The target was a PTS EIIA type-2 domain-containing protein from Schleiferilactobacillus: MNGMIVELRPVATTEYQTVLRSVGHFLAARQLAPTAEAFVQQVQPWPQNTASIMQQGIRVVTYAPPASADPRIVTAPLINELSFQRADRVPLWLVVVLVGQDSTRQPEFIQLVQRLTNPQAAQELHQLPPSLLTAAMRRMMVRDA

The starting antibody Fv, with its heavy (H:) and light (L:) chains each numbered sequentially, was: VH: QVQLQESGPGLVKPSETLSLTCTVSGFSATSIVIHWVRQAPGKGLEWLGVILSSGLALYNTPFTSRLTISVDTSKNQFSLKLSSVTAADTAVYYCARLAQYGVNHWGQGTLVTVSS VL: EIVLTQSPDFQSVTPKEKVTITCRASQSVDIYLHWYQQKPDQSPKLLIKHASTLESGIPSRFSGSGSGTDFTLTINSLEAEDAATYYCQQTFSADFTFGQGTKLEIK

A model of the two together, with the target as the first chain:
């Protein structure tokens, strides 16, 4: 299955909105968003319960481009982890942006989100360098044989 | 406090399989990611592959047909097997833990010599 | 494959001098470039991670800079114990690669 694009966009900022703007600029350069601002205003959280994912310092969000486009994932690891006022959680270290017209029905996205609910899988991802992170993300989207 | 210790045979004959273990202390094998790196005498470092805590292994491309990396969680051990060895596989072999934000734990290395 | 080319291959240096080692990548590795020190008969030791972040316990005379394709390791007042071989490594793209090494000796 060669249809899923997985992108890596590391971000060296201490502000969450700047992480989203960085992804927004990346998508705007590919004409997938009109502007980075439009992306930031229109990005939505994944609609199902993601509490276990958020506990592990991961945020999963969706974005629907205004025009039809191939689905993709933008993986945005944070060089400077963000500690919210939630000391009982792993600081935010990863933002996963699921790009597609109907992201919550995309089988690869559903599979990835489901596997990210496993704390051991999330902890393993946190220990990987970025290039291995994208390889692991691709493998997590593959259905069990 | 994490410690890694390689062990293996020291001498392997050409065409046979090189087998090494990496024993982990201070952490459970189910919670760490282990890389294998080697260094031929007088030469630089060469990354061989990585095994994730799930048991999924990723290999350096030239080694994909000969290299197997695995984990035995009951023994807190990682294993490397390299088949069909030649003199070019003579090297010091290291296991190493790499964490995303810079914890670097290398084993002491074990020399494997491939000779008739 | 991303090739890392270090310069120089070898340098003989006087204590207290400033030493600069470069690493050039054949394509961008962003900031995913790391520096290691290896003394004879020892395992490599991480000095600098992500181009410029000093590893805990490493003396402040070591520093790193760069991003993309051009990186520099600097030792700002060489001490005798710094005689070693230095390697850069990229972890931006598998397969991971190391530079060929730079050997520093004390005059």

All the structures and binding effects that follow came from computation rather than measurement.

## Candidate 1: L:F92Y

The L:F92Y variant's predicted affinity stayed about level with that of the starting sequence. In CDR-L3, L:Phe92 had rested against Leu8 of the target (whose residues carry no prefix here) and hydrogen-bonded through its backbone to Ser131. Tyrosine only grazed Ser131, and H:Ser54 lost its backbone bond to Glu124. Those losses apparently cost little, but the swap was not kept.

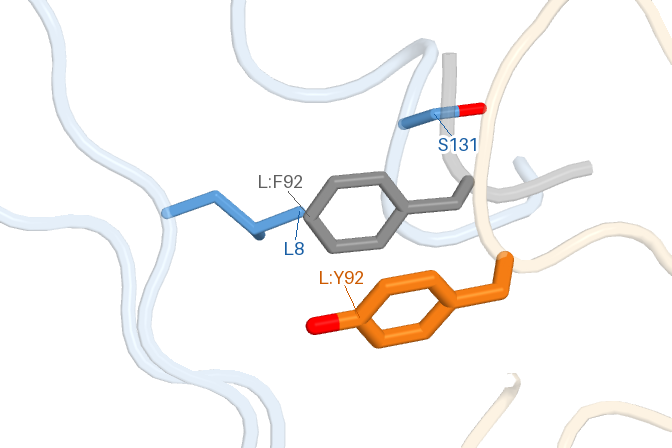
L:F92Y is shown near Leu8 and Ser131, with the old side chain gray, the new one orange and target residues blue. Dashes in these pictures mark polar contacts in a single prediction; only those that persist from model to model count as bonds in the text.

## Candidate 2: H:L56I

With H:L56I, binding was predicted to improve. Both side chains lay against Arg139 from CDR-H2, so the contact changes were elsewhere: H:Val33 gained packing against Glu124 and Gln127, and H:Leu58 reached Ala135, although H:Ser54 lost its backbone bond to Glu124. Isoleucine, branching closer to the backbone, may have settled its neighbors differently. This candidate became the parent sequence for further swaps.

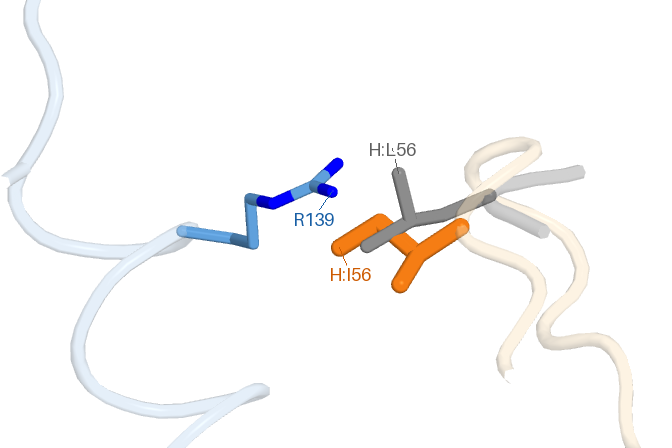
H:L56I is shown beside the target's Arg139.

## Candidate 3: H:V33Y and H:L52Y

The variant pairing H:V33Y with H:L52Y was predicted to be strongly affinity-lowering. H:Val33, in CDR-H1, had touched Glu124 and Gln127, while H:Leu52, in CDR-H2, had touched Glu124 and Leu128. With tyrosines there, the binder could not be placed reliably. The rings may have been too bulky to fit against this helix, though neither could be blamed alone. Both were dropped.

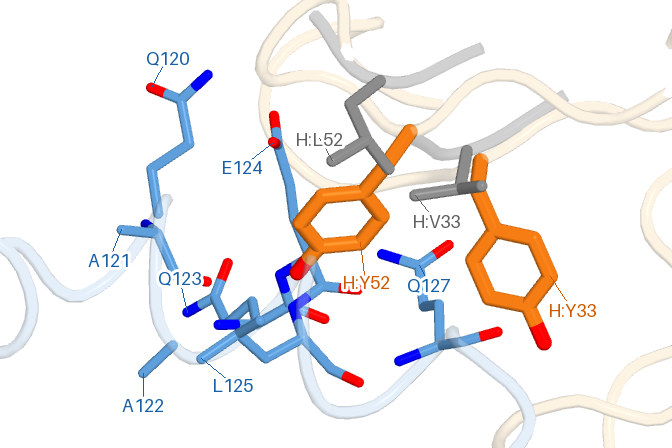
H:V33Y and H:L52Y are laid onto the parent's pose, along target residues Gln120 to Leu125 and Gln127.

## Candidate 4: H:S31G and H:L58F

With H:S31G and H:L58F together, computed affinity rose above that of the parent sequence. In CDR-H1, glycine kept serine's backbone bond to Gln127. In CDR-H2, phenylalanine held leucine's contacts with Leu132 and Ala135 and extended along the helix to Ala136 and Arg139. Nearby, H:Thr30 settled against Gln120, H:Val33 reached Leu128, and H:Ser54 recovered its backbone bond to Glu124. Either a more flexible loop or a broader nonpolar surface could have helped, and both swaps went forward.

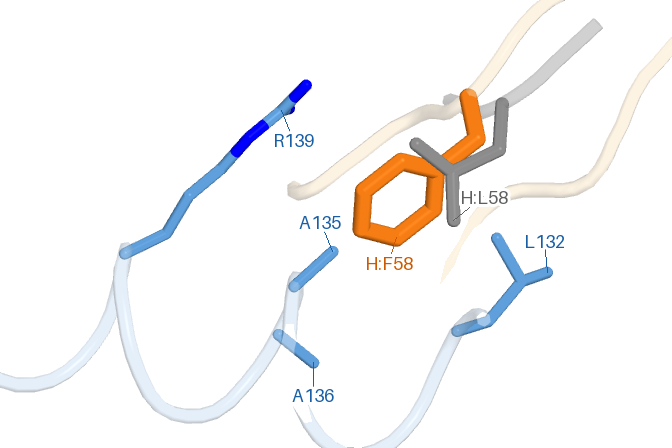
H:L58F is shown with the target's Leu132, Ala135, Ala136 and Arg139.

## Candidate 5: H:V33H

Making H:V33H was expected to compromise binding. Histidine still met Gln127 and Leu128, but gave up valine's contact with Glu124 and its backbone bond to Gln127. H:Ser53 also lost its backbone bond to Glu124. The larger, more polar ring probably disturbed the close approach those bonds needed, and valine stayed.

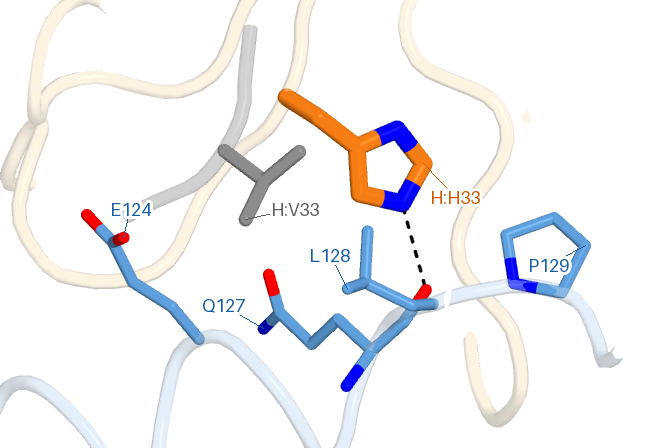
H:V33H is shown among the target's Glu124, Gln127, Leu128 and Pro129.

## Candidate 6: H:G31Y

The prediction classed H:G31Y as affinity-lowering. Tyrosine preserved the backbone bond to Gln127 and added contact with Gln120. Its neighbors, however, lost ground: H:Val33 parted from Leu128, and H:Ser54 stopped hydrogen-bonding to Glu124. Making room for the ring seemed to cost more than the added contact returned, so glycine remained.

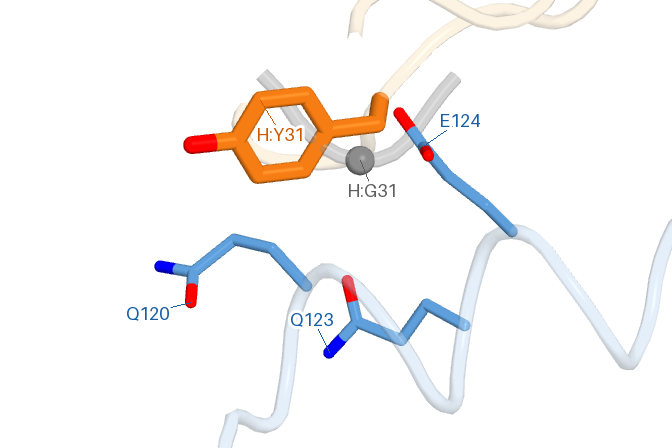
H:G31Y is shown near the target's Gln120, Gln123 and Glu124.

## Candidate 7: H:L52H

The H:L52H variant's modelled affinity sank far below that of the parent sequence. Leucine had nestled against Glu124 and Leu128, whereas histidine yielded no dependable arrangement of the complex. Because this swap came alone, it pointed to position 52 itself, where a flat, polar ring was presumably a poor substitute for an aliphatic side chain. Leucine was retained.

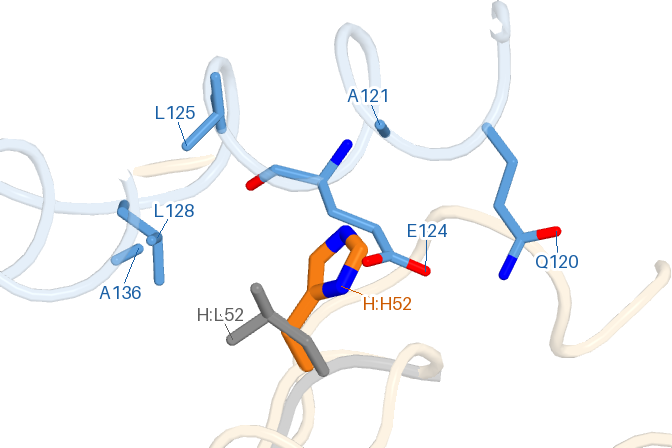
H:L52H is laid onto the parent's pose, with target residues including Glu124, Leu125 and Leu128.

## Candidate 8: H:V33M and H:L52S

With H:V33M and H:L52S both made, binding was predicted to be severely compromised. Valine and leucine had shared the surface of Glu124 and Leu128, and their replacements left the binder's position uncertain. Serine removed nonpolar bulk, and the longer methionine apparently could not make up for it, or did harm of its own. Neither was kept.

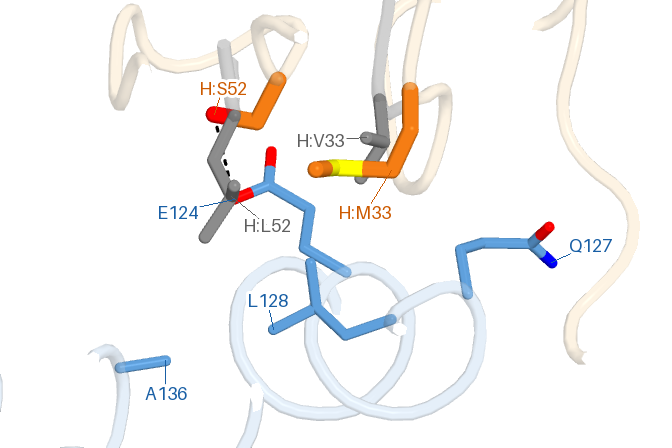
H:V33M and H:L52S are shown with the target's Glu124, Gln127, Leu128 and Ala136.

## Candidate 9: H:G31N

Variant H:G31N was computed to be affinity-lowering. Asparagine maintained the backbone bond to Gln127, H:Thr30 traded its packing against Gln120 for a backbone bond, and L:Phe92 gained a backbone-to-backbone bond with Ser131. But H:Ser54 lost its hydrogen bonding to Glu124, just as with tyrosine at position 31. That shared loss suggested that glycine helped the adjacent loop sit well, and it stayed.

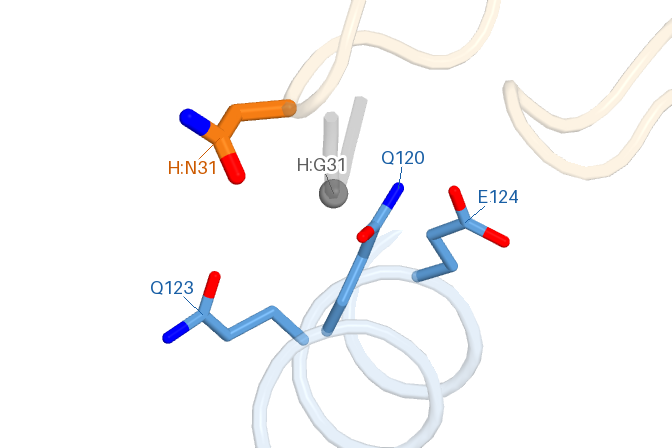
H:G31N is shown beside the target's Gln120, Gln123 and Glu124.

## Candidate 10: H:V33L and H:Y101K

For H:V33L with H:Y101K, predicted affinity fell below that of the parent sequence. Leucine kept valine's packing partners but lost the backbone bond to Gln127. In CDR-H3, tyrosine had lain against Glu81 and His126; lysine left His126, formed a salt bridge with Glu81 and bonded to the backbone of Leu78. These polar gains seemingly did not offset the lost bond, the lost ring, or both. The pair was set aside.

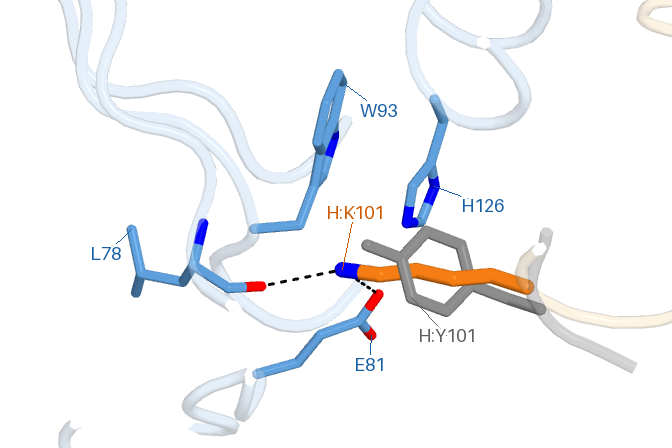
H:Y101K is shown among the target's Leu78, Glu81, Trp93 and His126.

## Candidate 11: L:A94T

Introducing L:A94T was expected to improve binding. Alanine had offered a backbone bond to Ser131. Threonine instead pressed against Ser131 and Leu132, while its CDR-L3 neighbors L:Thr91 and L:Ser93 formed backbone bonds to Ser131. The modestly larger side chain probably filled space at the start of this target helix and helped position the loop. It joined the parent sequence.

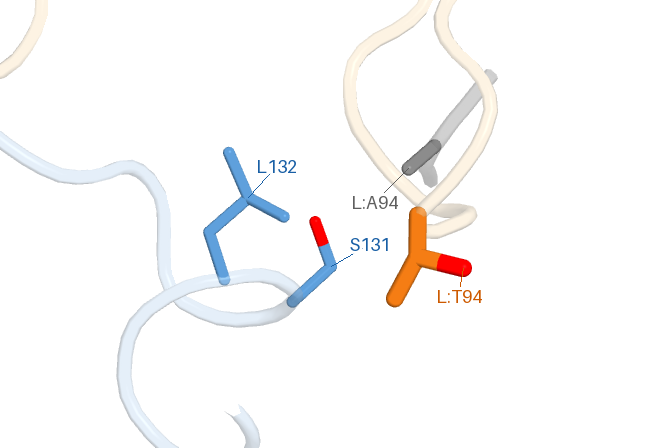
L:A94T is shown against the target's Ser131 and Leu132.

## Candidate 12: H:G31N and H:V33D

The combination of H:G31N and H:V33D was modelled as sharply affinity-lowering. Both positions had made backbone bonds to Gln127, and no trustworthy placement emerged after the swaps. Asparagine had already been unfavorable alone. Aspartate plausibly added to the harm by putting a negative charge beside acidic Glu124 and nonpolar Leu128. Both were discarded.

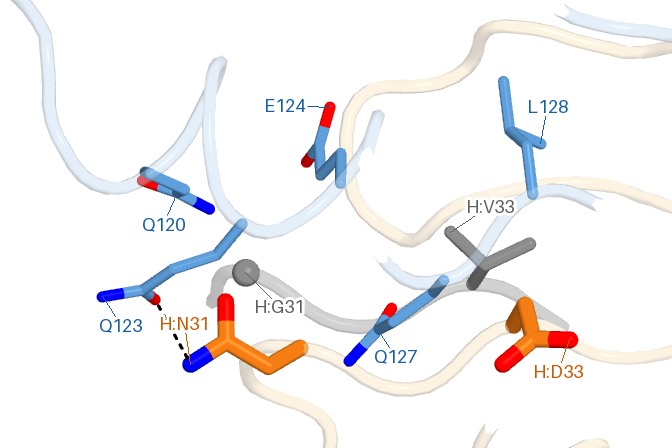
H:G31N and H:V33D are shown with the target's Gln120, Gln123, Glu124, Gln127 and Leu128.

## Candidate 13: H:F58L and H:R97H

With H:F58L and H:R97H, predicted affinity climbed above that of the parent sequence. Returning to leucine kept Leu132 and Ala135 in reach but released Ala136 and Arg139. At the base of CDR-H3, histidine hydrogen-bonded to Gln127, as arginine had.

The gains lay elsewhere: framework residue H:Trp47 met Leu132, H:Ile56 reached Met140, and H:Gln100 formed a backbone-to-backbone bond with Gln127. This suggested a wider resettling of the heavy chain, which could not be credited to either swap alone. Both were carried forward.

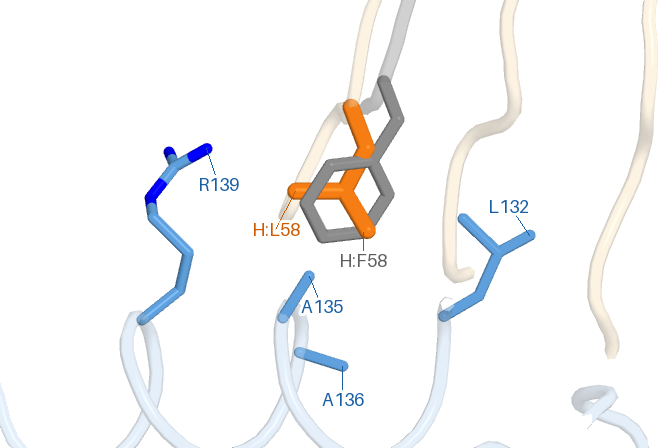
H:F58L is shown alongside the target's Leu132, Ala135, Ala136 and Arg139.

## Candidate 14: H:S54H

Making H:S54H was predicted to weaken binding. This CDR-H2 serine had bonded to Glu124 through both backbone and side chain. Histidine kept a side-chain bond and touched Ala121, but lost the backbone bond, while H:Gly31 gained one to Glu124. A compact hydroxyl probably suited the tight arrangement around that carboxylate better, and serine stayed.

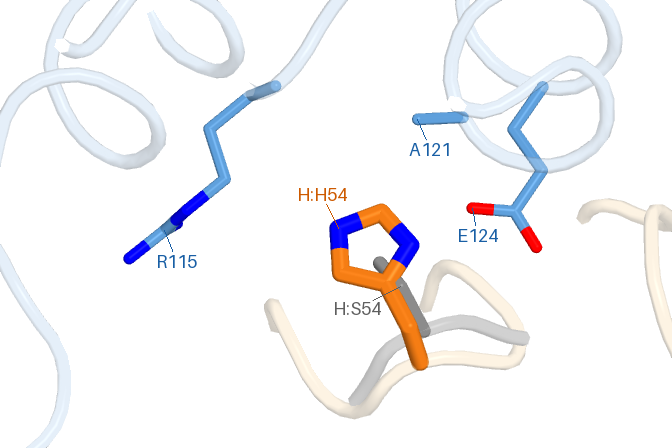
H:S54H is shown near the target's Arg115, Ala121 and Glu124.

## Candidate 15: H:S53Y

Next door, H:S53Y was computed to be roughly affinity-preserving. Tyrosine kept the backbone bond to Glu124 and exchanged serine's side-chain bond for contact with Gln120. H:His97 gained packing against Gln127, while H:Gly31 and H:Val33 lost their backbone bonds to it. Added packing may have balanced the lost hydrogen bonding. The parent sequence was unchanged.

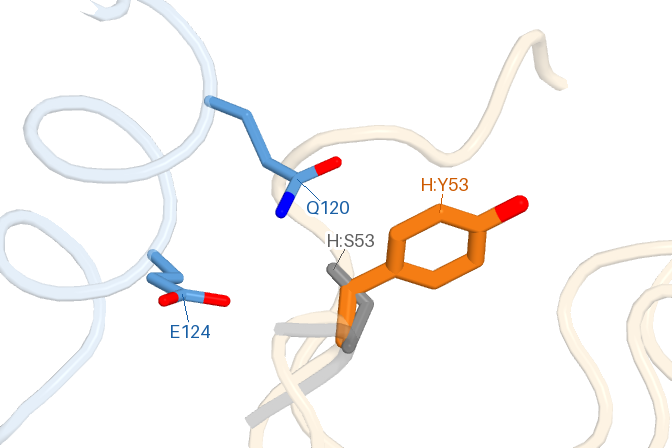
H:S53Y is shown with the target's Gln120 and Glu124.

## Candidate 16: L:T94A and L:F96L

For L:T94A with L:F96L, expected affinity stayed about level with that of the parent sequence. Alanine only brushed Ser131, giving up threonine's fit against it and Leu132, while leucine covered Pro129 and Leu132 as phenylalanine had. H:Ser53 gained a bond to Gln120, L:Thr91 bonded to the backbone of Ser131, and L:Phe92 met Leu8. These additions may have compensated for the missing threonine, but neither swap was adopted.

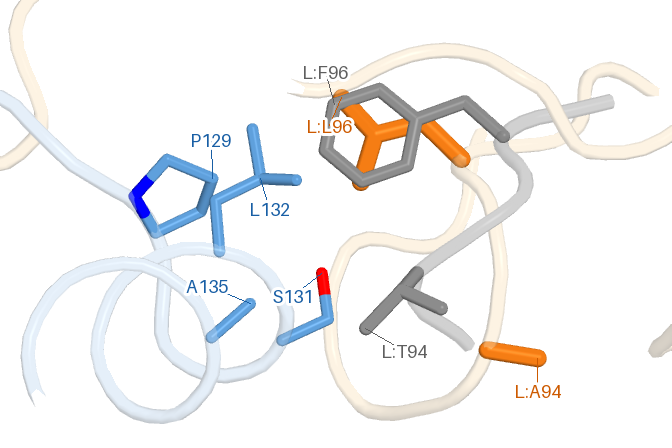
L:T94A and L:F96L are shown beside the target's Pro129, Ser131, Leu132 and Ala135.

## Candidate 17: H:I56G

With H:I56G, binding was predicted to suffer. Isoleucine had leaned on Arg139 and Met140, whereas glycine scarcely reached Arg139. The likely cost was the loss of nonpolar contact with those long side chains, and isoleucine was kept.

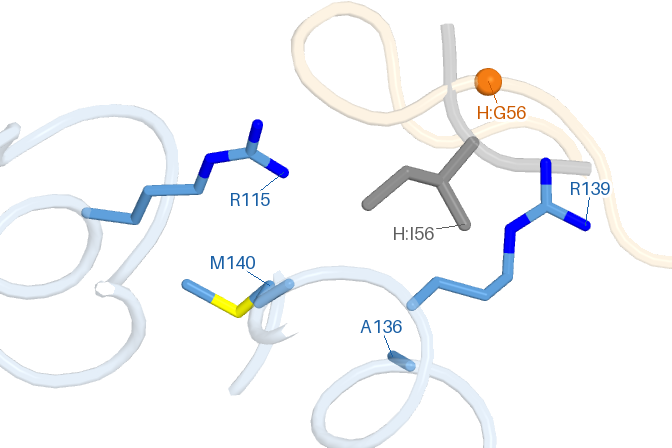
H:I56G is shown with the target's Arg115, Ala136, Arg139 and Met140.

## What the predictions favored

The best design overall was candidate 13, predicted to bind far better than the start. It differed by H:S31G, H:L56I, H:R97H and L:A94T, with heavy position 58 back at leucine.

Its sequence was: VH: QVQLQESGPGLVKPSETLSLTCTVSGFSATGIVIHWVRQAPGKGLEWLGVILSSGIALYNTPFTSRLTISVDTSKNQFSLKLSSVTAADTAVYYCAHLAQYGVNHWGQGTLVTVSS VL: EIVLTQSPDFQSVTPKEKVTITCRASQSVDIYLHWYQQKPDQSPKLLIKHASTLESGIPSRFSGSGSGTDFTLTINSLEAEDAATYYCQQTFSTDFTFGQGTKLEIK

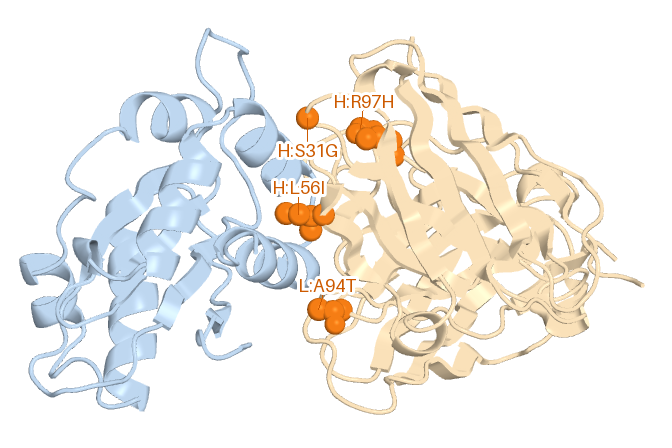
The final complex is shown with the target pale blue, the binder pale orange and side chains that differ from the start as orange spheres.

So what did this target want? The predictions favored a close heavy-chain fit around Glu124, Gln127 and Leu128. H:Val33 and H:Leu52 supplied aliphatic packing, H:Gly31 fared better than tyrosine or asparagine, and the small H:Ser54 hydrogen-bonded to Glu124 beside the more tolerant H:Ser53. In CDR-H3, H:His97 and H:Gln100 bonded to Gln127, while the ring of H:Tyr101 lay against Glu81, Trp93 and His126.

Along the next target helix, the predictions favored branched side chains: H:Ile56 against Arg139 and Met140, and L:Thr94 against Ser131 and Leu132, supported by CDR-L3 backbone bonds to Ser131. Heavy position 58 and light position 96 covered Leu132 with either leucine or phenylalanine, though those alternatives were only tried alongside other swaps.

The predictions argued against stripping the side chain from H:Ile56, putting a ring in place of H:Ser54 and, above all, disturbing H:Val33 or H:Leu52. Every candidate that changed the size or polarity of either was expected to bind more weakly, even one that gained a salt bridge elsewhere.